# Mutating a nanobody against Rpl7ae

A helix lysine on Rpl7ae, an RNA-binding protein from Enterocytozoonidae, meets the starting nanobody in three ways: packing, a hydrogen bond and a salt bridge. The rest of the site spans helices, loops and a little strand. All structures and binding effects here are inferred by computation, not measured.

Target sequence: MEQREILSEKKSAVLFKLIGEYHNSKNIKKGINETIKAIKDGSALCVVLANDSVPMCLTDSITLLCEQQGTSYVYVQSKDSLGKACKLPLDTISVAIVEKKNEDNTRLNKDFSEFL

Starting nanobody: DVQLVESGGGLVQPGGSLRLSCAASGRTVSDYMTGWFRQAPGKEREFVVAILWDGSTLDAVSLEGRFTISRDNAKNTVYLQINSLRPEDTAVYYCASFNPERDYLGSSIEEGFYWGQGTLVTVSS

Co-folded model of the target and the binder:
């Protein structure tokens, strides 16, 4: 069983606020399928995964895909908190922070690179 | 209704090979991520391999390439070829196909997929 590095509670809280802002500006994709699509098409700046999802081996395969594509990823502790940050009524195990085509993404990229 | 029916499980000797089938109905399987999970006695269900809508594959790192997924679109069927079988491969193997209505709402892997009933593979030492 591989040990994952989970963002601290402080960093997670900052990330969840950013996710809420990115939800409002439509800079996120929600769920496993949309996350994989965003990784493969190169639009994903960062992938956020919940550590309490089961089974863990699928998220390990998603992080391998991230490493192969050069996409950043982080783990947060709770799928419940991630879902709430995304304004979803239920738990969420994966979210991709994405660039929008045909728009200026400079502020998004700067904000997120400073976070990491 | 989406239905997935696995077949091809059985008893094999170490070093042997086995081909599992997952026949799908109620959807075109090539439109969705579809793949295989397994659950050994007393263990959590684990991801094995999937084939994506574009034909590329997503493999579990720890399985050393012994598991190969393929898809026959004319038969709406996904296959799992298992080579160099080991006793630790003994498990119930489940076919799973992505459920777009539940990708983010339920959050567990079980809730994000449609599942078959499973087929047992036993590798005797």
């Amino acid at each position: 069983m591989e040990q994952r590095e989970i963002l601290s509670e402080k960093k997670s809280a900052v990330l969840f606020k950013l996710i809420g802002e990115y939800h409002n500006s439509k800079n996120i994709k929600k769920g496993i399928n949309e996350t994989i699509k965003a990784i493969k098409d190169g639009s994903a700046l960062c992938v956020v995964l919940a550590n309490d999802s089961v089974p863990m081996c699928l998220t390990d395969s998603i992080t391998l895909l991230c490493e192969q594509q050069g996409t950043s990823y982080v783990y947060v502790q709770s799928k419940d908190s991630l879902g709430k940050a995304c304004k979803l009524p239920l738990d969420t195990i994966s979210v991709a922070i994405v660039e929008k085509k045909n728009e200026d993404n400079t502020r998004l990229n700067k904000d997120f690179s400073e976070f990491l | 209704d989406v239905q997935l029916v696995e077949s091809g499980g059985g008893l094999v000797q170490p070093g042997g090979s086995l081909r599992l089938s997952c026949a799908a109905s109620g959807r075109t399987v090539s439109d969705y991520m579809t793949g295989w999970f397994r659950q050994a006695p007393g263990k959590e269900r684990e991801f094995v391999v999937a084939i994506l809508w574009d034909g590329s594959t997503l493999d579990a790192v720890s399985l050393e390439g012994r598991f190969t997924i393929s898809r026959d679109n004319a038969k709406n069927t996904v296959y799992l070829q298992i080579n160099s079988l080991r006793p630790e491969d003994t498990a119930v193997y489940y076919c799973a196909s992505f459920n777009p209505e539940r990708d983010y709402l339920g959050s567990s892997i079980e809730e994000g997929f449609y599942w078959g009933q499973g087929t047992l593979v036993t590798v005797s030492s």

Numbering runs sequentially along each chain, not by an antibody scheme, and residues are the nanobody's unless marked as the target's. The lysine is target K40, contacted by L52, D54 and S56 in the CDR2 loop. CDR3 reaches target I32 and N33 and the loop from target L88 to D91, while the framework lies against target P55 and its neighbours. Each design is compared with the current lead, initially the starting nanobody.

## S108->N

S108 in CDR3 only grazes target I93. What does an asparagine do here?

Result: Predicted affinity is about the same, and the starting nanobody remains the lead. N108 finds no stable partner, so little seems gained or lost.

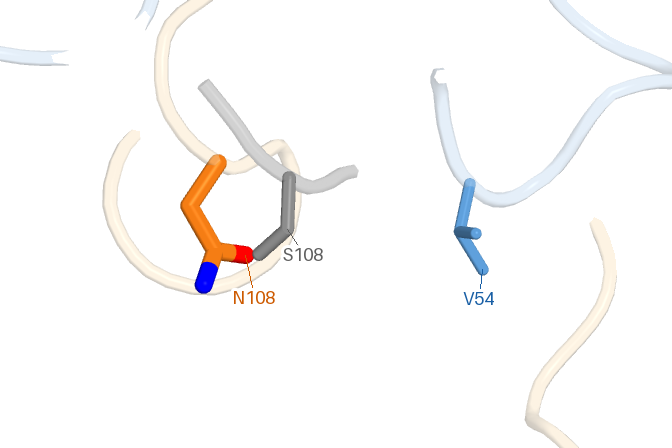
S108->N near target V54, with the old side chain gray, the new one orange and target residues blue. These views use one predicted model apiece and draw its polar contacts as dashes; some don't hold up in repeat predictions, and the text doesn't count them.

## G106->Y and S108->N

G106 in CDR3 brushes target L90 and D91, and S108 grazes target I93. How do a ring and an amide fare together?

Result: Predicted binding hardly changes, so neither mutation is kept. Both new residues touch the target only lightly. The S107 backbone gains a hydrogen bond to target K79, perhaps offset by D103 nearing the like-charged target E34.

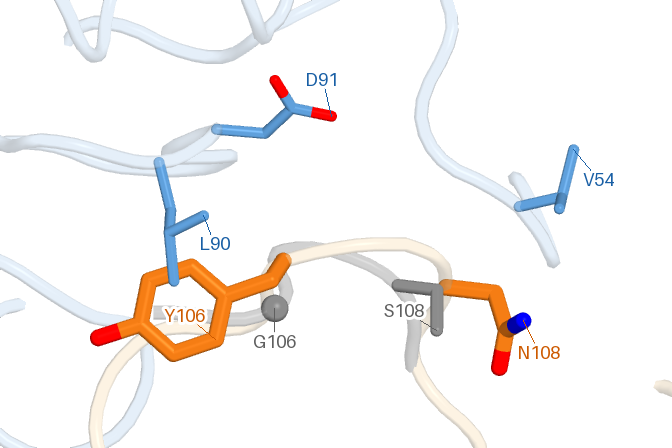
G106->Y and S108->N with target V54, L90 and D91.

## F98->P, D103->E and L105->Y

In CDR3, F98 rests on target N33, D103 packs against target I32 and hydrogen-bonds to its backbone, and L105 skims target L90 and D91. What follows from changing all three?

Result: The trio is predicted to strengthen binding and becomes the current lead. P98 still meets target N33, while E103 lies against target G31 and N33, bonding to the latter's backbone. Y105 settles on target P89 and L90, and L52 gains target I36. Aromatic rings pair well with proline, which may help, but no single mutation can be credited.

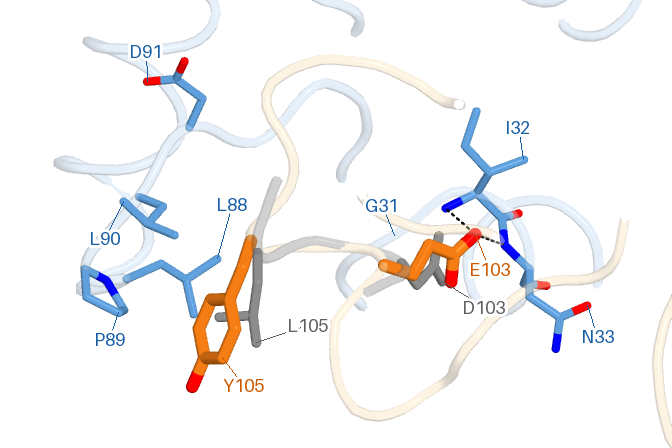
D103->E and L105->Y with target G31 to N33 and L88 to D91.

## L52->P, P98->K and S108->G

L52 in CDR2 leans on target I36 and K40. In CDR3, P98 contacts target N33 and S108 brushes target V54. How does this combination compare?

Result: Predicted affinity falls sharply, and no reliable complex emerges. Moving prolines and adding a glycine could reshape both loops, though the cause is unresolved. The lead stands.

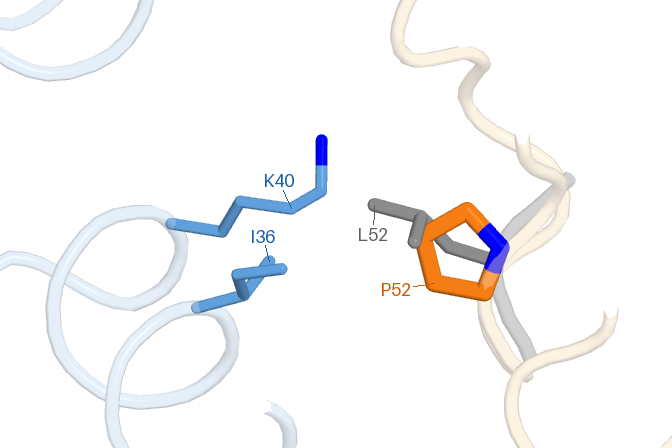
L52->P laid onto the earlier pose, with target I36 and K40.

## Y105->V and G106->R

Y105 covers target P89 and L90, while G106 skims target D91 and T92. What happens with valine and arginine at these CDR3 positions?

Result: The design is predicted to bind much worse and is dropped. Arginine could in principle pair with target D91, but there is no dependable pose to show it. Losing the tyrosine ring may contribute.

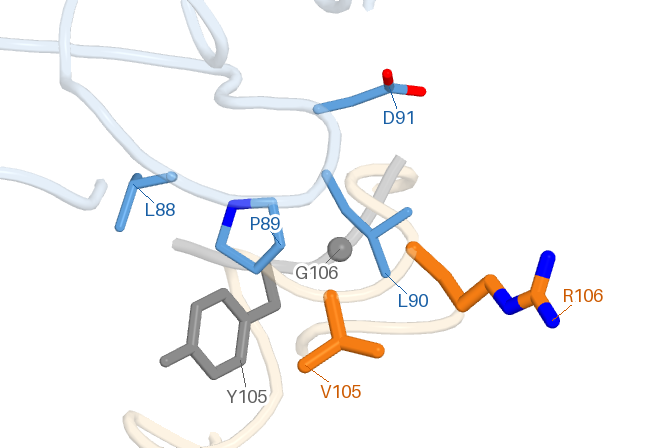
Y105->V and G106->R beside target L88 to D91.

## Y104->Q and S108->N

Y104 in CDR3 lies against target K30 and L88, and its backbone hydrogen-bonds to target T92. S108 grazes target V54. What do two amides do?

Result: Predicted affinity rises, making this the current lead. Q104 and N108 make only glancing contacts, and E103 loses its hold on target G31 and N33. However, framework E44 now packs on target M56, and R45 meets target P55 and forms a backbone-to-backbone hydrogen bond with target M56. The gain may come from this seating of the framework. S108->N alone was neutral earlier, but on a different background.

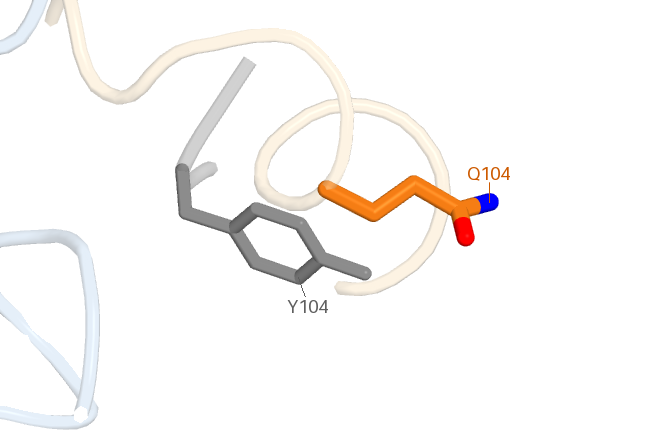
Y104->Q, with the old binder laid onto the new pose and no target residue near enough to draw.

## Y105->I

Y105 now rests on target P89 and shares a backbone hydrogen bond with target L90. How does isoleucine compare?

Result: This mutation is predicted to weaken binding and is not kept. The backbone bond survives and F113 gains target I32, but the packing on target P89 goes, as do the contacts of E44, R45 and E46 with target M56. A flat ring probably suits the proline better than a branched side chain.

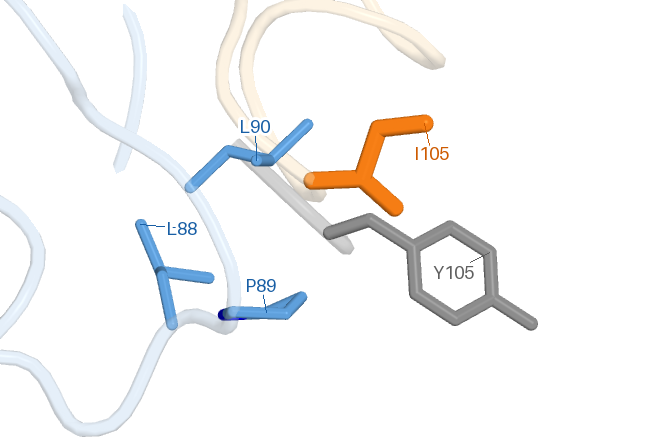
Y105->I with target L88, P89 and L90.

## G106->Y

G106 sits in slight contact with target L88, L90 and D91. What does tyrosine do on this background?

Result: Predicted affinity increases, and the design becomes the current lead. Y106 packs against target P89 and L90, S107 gains target L88, and E103 hydrogen-bonds to target N33. Two CDR3 backbone bonds and the contact of I109 with target L58 are lost. The ring likely covers nonpolar surface that glycine cannot. It hardly touched the target in the earlier design, so its benefit seems to depend on the surrounding mutations.

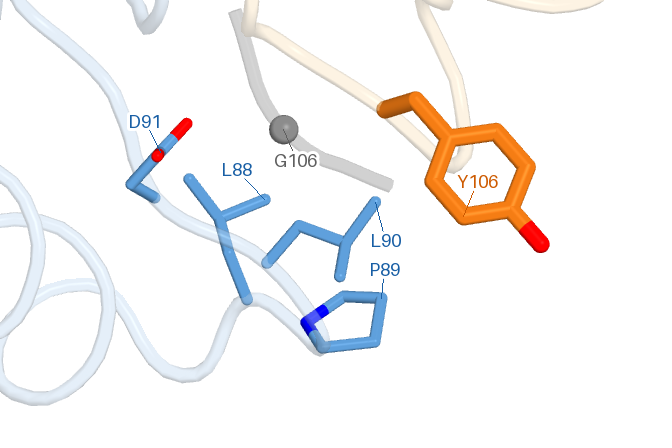
G106->Y beside target L88 to D91.

## W53->E, P98->S and S107->E

W53 in CDR2 lies across target I36 and K37. P98 meets target N33, and S107 in CDR3 meets target K30 and L88. What comes of a serine and two glutamates?

Result: Predicted affinity is far lower, with no trustworthy pose, and the lead is unchanged. Despite the nearby lysines, glutamate may be a poor substitute for tryptophan's broad nonpolar face, though the three mutations cannot be separated.

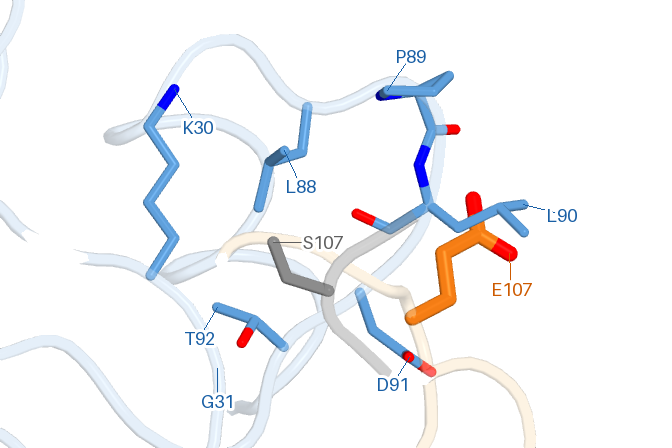
S107->E laid onto the earlier pose, with target K30, G31 and L88 to T92.

## L52->D and E110->V

L52 packs against target I36 and K40, and E110 in CDR3 brushes target V54 and P55. What if one gains a charge and the other loses it?

Result: The pair is predicted to weaken binding greatly and is discarded. D52 forms a salt bridge with target K40 but leaves target I36, and V110 has no lasting contact. M33 also loses target N33. An exposed salt bridge may not repay lost hydrophobic packing, especially as D54 already pairs with that lysine.

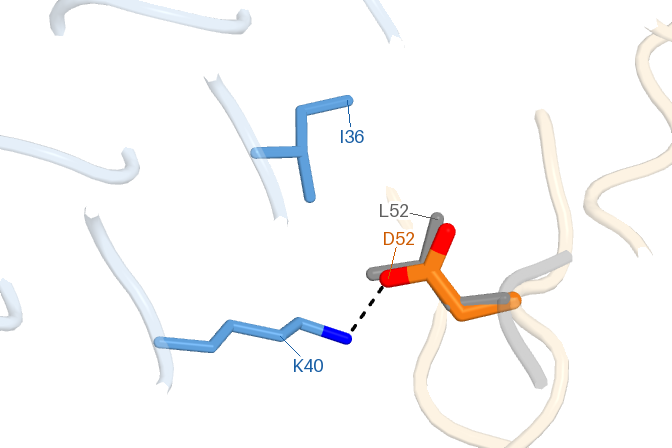
L52->D with target I36 and K40.

## P98->Y and E111->M

P98 sits against target N33, and E111 in CDR3 grazes target L90. How do tyrosine and methionine fare?

Result: Predicted affinity decreases steeply, so the lead stays. Y98 still touches target N33, while M111 finds no steady partner. The nanobody shifts, pulling E44 and R45 off target M56. Proline may help set the shape of CDR3, but its role is not isolated.

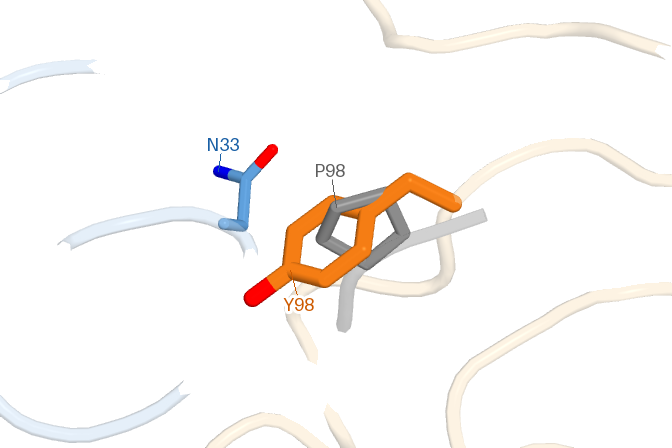
P98->Y with target N33.

## L58->G

The nanobody's L58, in CDR2, rests on target S61 in a helix. What is the effect of removing its side chain?

Result: The design is predicted to bind far worse, has no credible pose and is set aside. One mutation is responsible here. Leucine probably fills space against the helix or supports CDR2, whereas glycine leaves a gap and loosens the backbone.

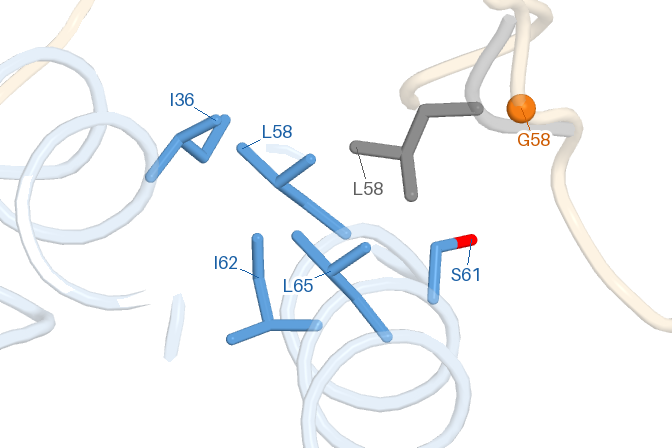
L58->G laid onto the earlier pose, with target I36, L58, S61, I62 and L65.

## L58->T, P98->L and F113->L

The nanobody's L58 contacts target S61, while P98 and F113 in CDR3 both meet target N33. What do these three replacements do?

Result: Predicted affinity is much lower, again without a reliable complex, and none is kept. Threonine may be too small at position 58, in keeping with the glycine result, but the changes around target N33 could also matter.

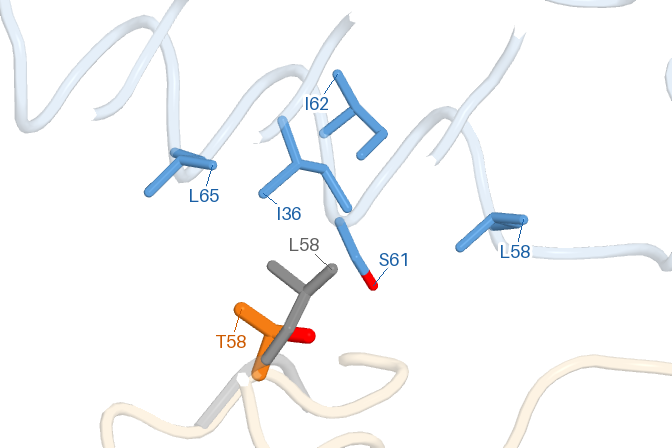
L58->T laid onto the earlier pose, with target I36, L58, S61, I62 and L65.

## Y106->F, S107->F and I109->V

In CDR3, Y106 covers target P89 and L90, S107 meets target K30 and L88, and I109 touches target I32 and P55. How does the loop respond to these mutations?

Result: Predicted affinity falls a long way, and the lead holds. The pose changes: F106 moves to target K30 and G31, F107 lies on target L90 and D91, and V109 keeps only target P55. New hydrogen bonds form, but E44 and R45 leave target M56. Bulk at position 107 may force the rearrangement.

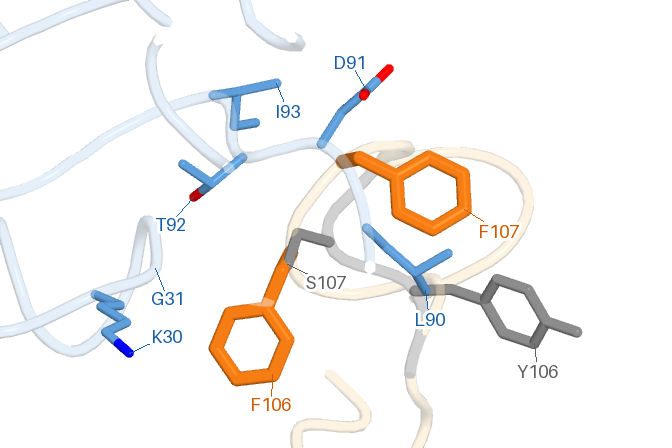
Y106->F and S107->F, with the old binder laid onto the new pose, near target K30, G31 and L90 to I93.

## S56->D, N108->H and I109->F

S56 in CDR2 hydrogen-bonds to target K40, and N108 now does so to target D91. I109 packs on target I32 and P55. What follows from an acid and two rings?

Result: These mutations are predicted to weaken binding severely and are not retained. D56 makes a salt bridge with target K40, but H108 loses target D91 and F109 merely brushes target L58. The framework slides from target P55 and M56 toward target C57, D60 and L64. The rings may be too large for this fit.

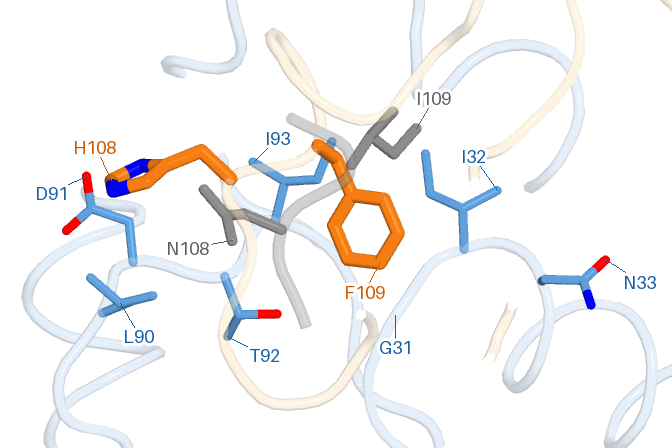
N108->H and I109->F with target G31 to N33 and L90 to I93.

## M33->P, N108->S and E110->D

M33 in CDR1 lies on target N33 and I36. N108 bonds to target D91, and E110 skims target V54 and P55. What do three smaller side chains do?

Result: The design is predicted to bind much worse, leaving the lead in place. P33 just grazes target N33, S108 just grazes target L90, and D110 holds no contact. The framework slips, losing grip on target P55 and M56. The shorter side chains may fail to reach their partners.

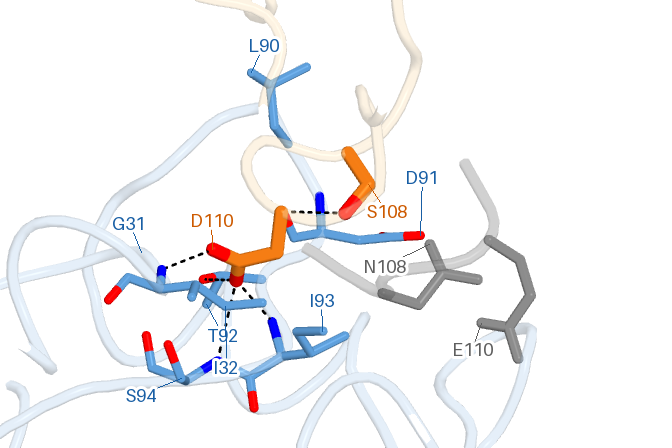
N108->S and E110->D, with the old binder laid onto the new pose, near target G31, I32 and L90 to S94.

## I109->V

I109 in CDR3 packs against target I32 and P55. What does trimming one carbon do?

Result: Predicted affinity is essentially unchanged, and the lead keeps isoleucine. V109 retains both contacts, so either branched side chain seems adequate. This suggests that valine alone does not explain the earlier loss alongside Y106->F and S107->F.

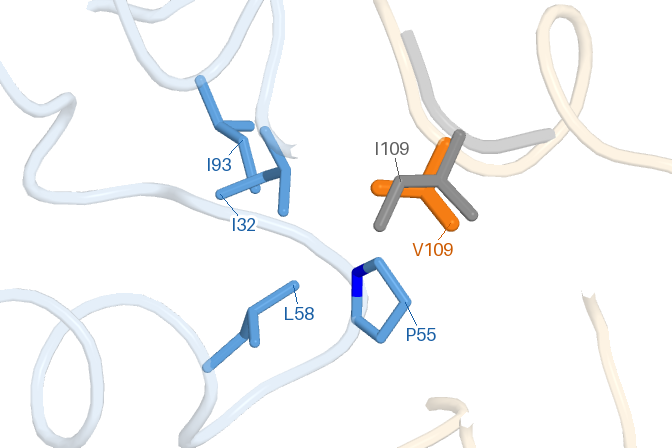
I109->V with target I32, P55, L58 and I93.

## L58->H, Y106->I and S107->Y

The nanobody's L58 rests on target S61, Y106 on target P89 and L90, and S107 on target K30 and L88. How do histidine, isoleucine and tyrosine compare?

Result: Predicted affinity decreases drastically, no convincing pose is found, and the lead remains. Losing the leucine, removing the ring at 106 and crowding position 107 are all plausible causes.

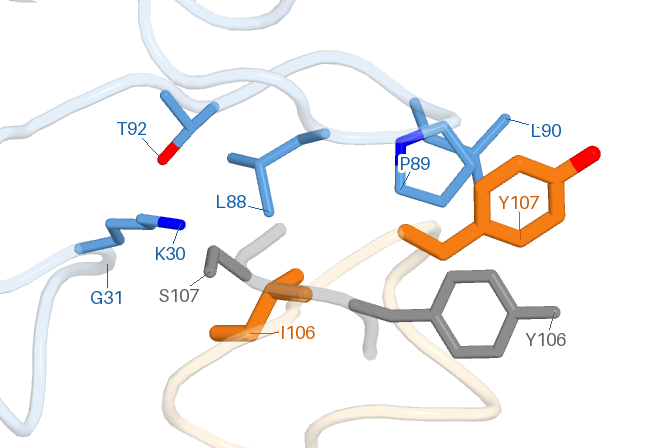
Y106->I and S107->Y laid onto the earlier pose, with target K30, G31, L88 to L90 and T92.

## The final design

The best design carries F98->P, D103->E, Y104->Q, L105->Y, G106->Y and S108->N, all in CDR3. It is predicted to bind far better than the starting nanobody, and its interface is modelled with confidence.

Final sequence: DVQLVESGGGLVQPGGSLRLSCAASGRTVSDYMTGWFRQAPGKEREFVVAILWDGSTLDAVSLEGRFTISRDNAKNTVYLQINSLRPEDTAVYYCASPNPEREQYYSNIEEGFYWGQGTLVTVSS

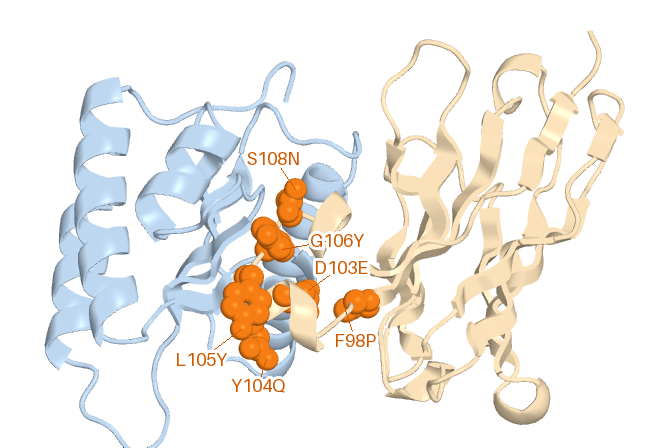
The final complex, with the target pale blue, the nanobody pale orange and side chains that differ from the start as orange spheres.

## What this target wants

The predictions favor nonpolar packing on the target's helices. M33, L52 and W53 cover target I36, and the nanobody's L58 rests on target S61. Target K40 is served by the acid D54 and the hydroxyl of S56. P98, E103 and F113 surround target N33, although E103 sits near the like-charged target E34.

At the target loop around P89 and L90, single mutations support tyrosine over isoleucine at 105 and over glycine at 106, the latter only in the remodelled CDR3. The lead pairs these with a small S107 and with N108, whose amide bonds to target D91. Isoleucine or valine suits position 109. The framework's contacts with target P55 and M56, through F37 and E44 to F47, look worth preserving, since several designs with lower predicted affinity lose some of them.

The clearest thing to avoid is glycine at position 58. With less certainty, because the mutations came in groups, the predictions also disfavor replacing P98, putting rings at 107 or 109, and trading the hydrophobic side chains at 52 and 53 for acids.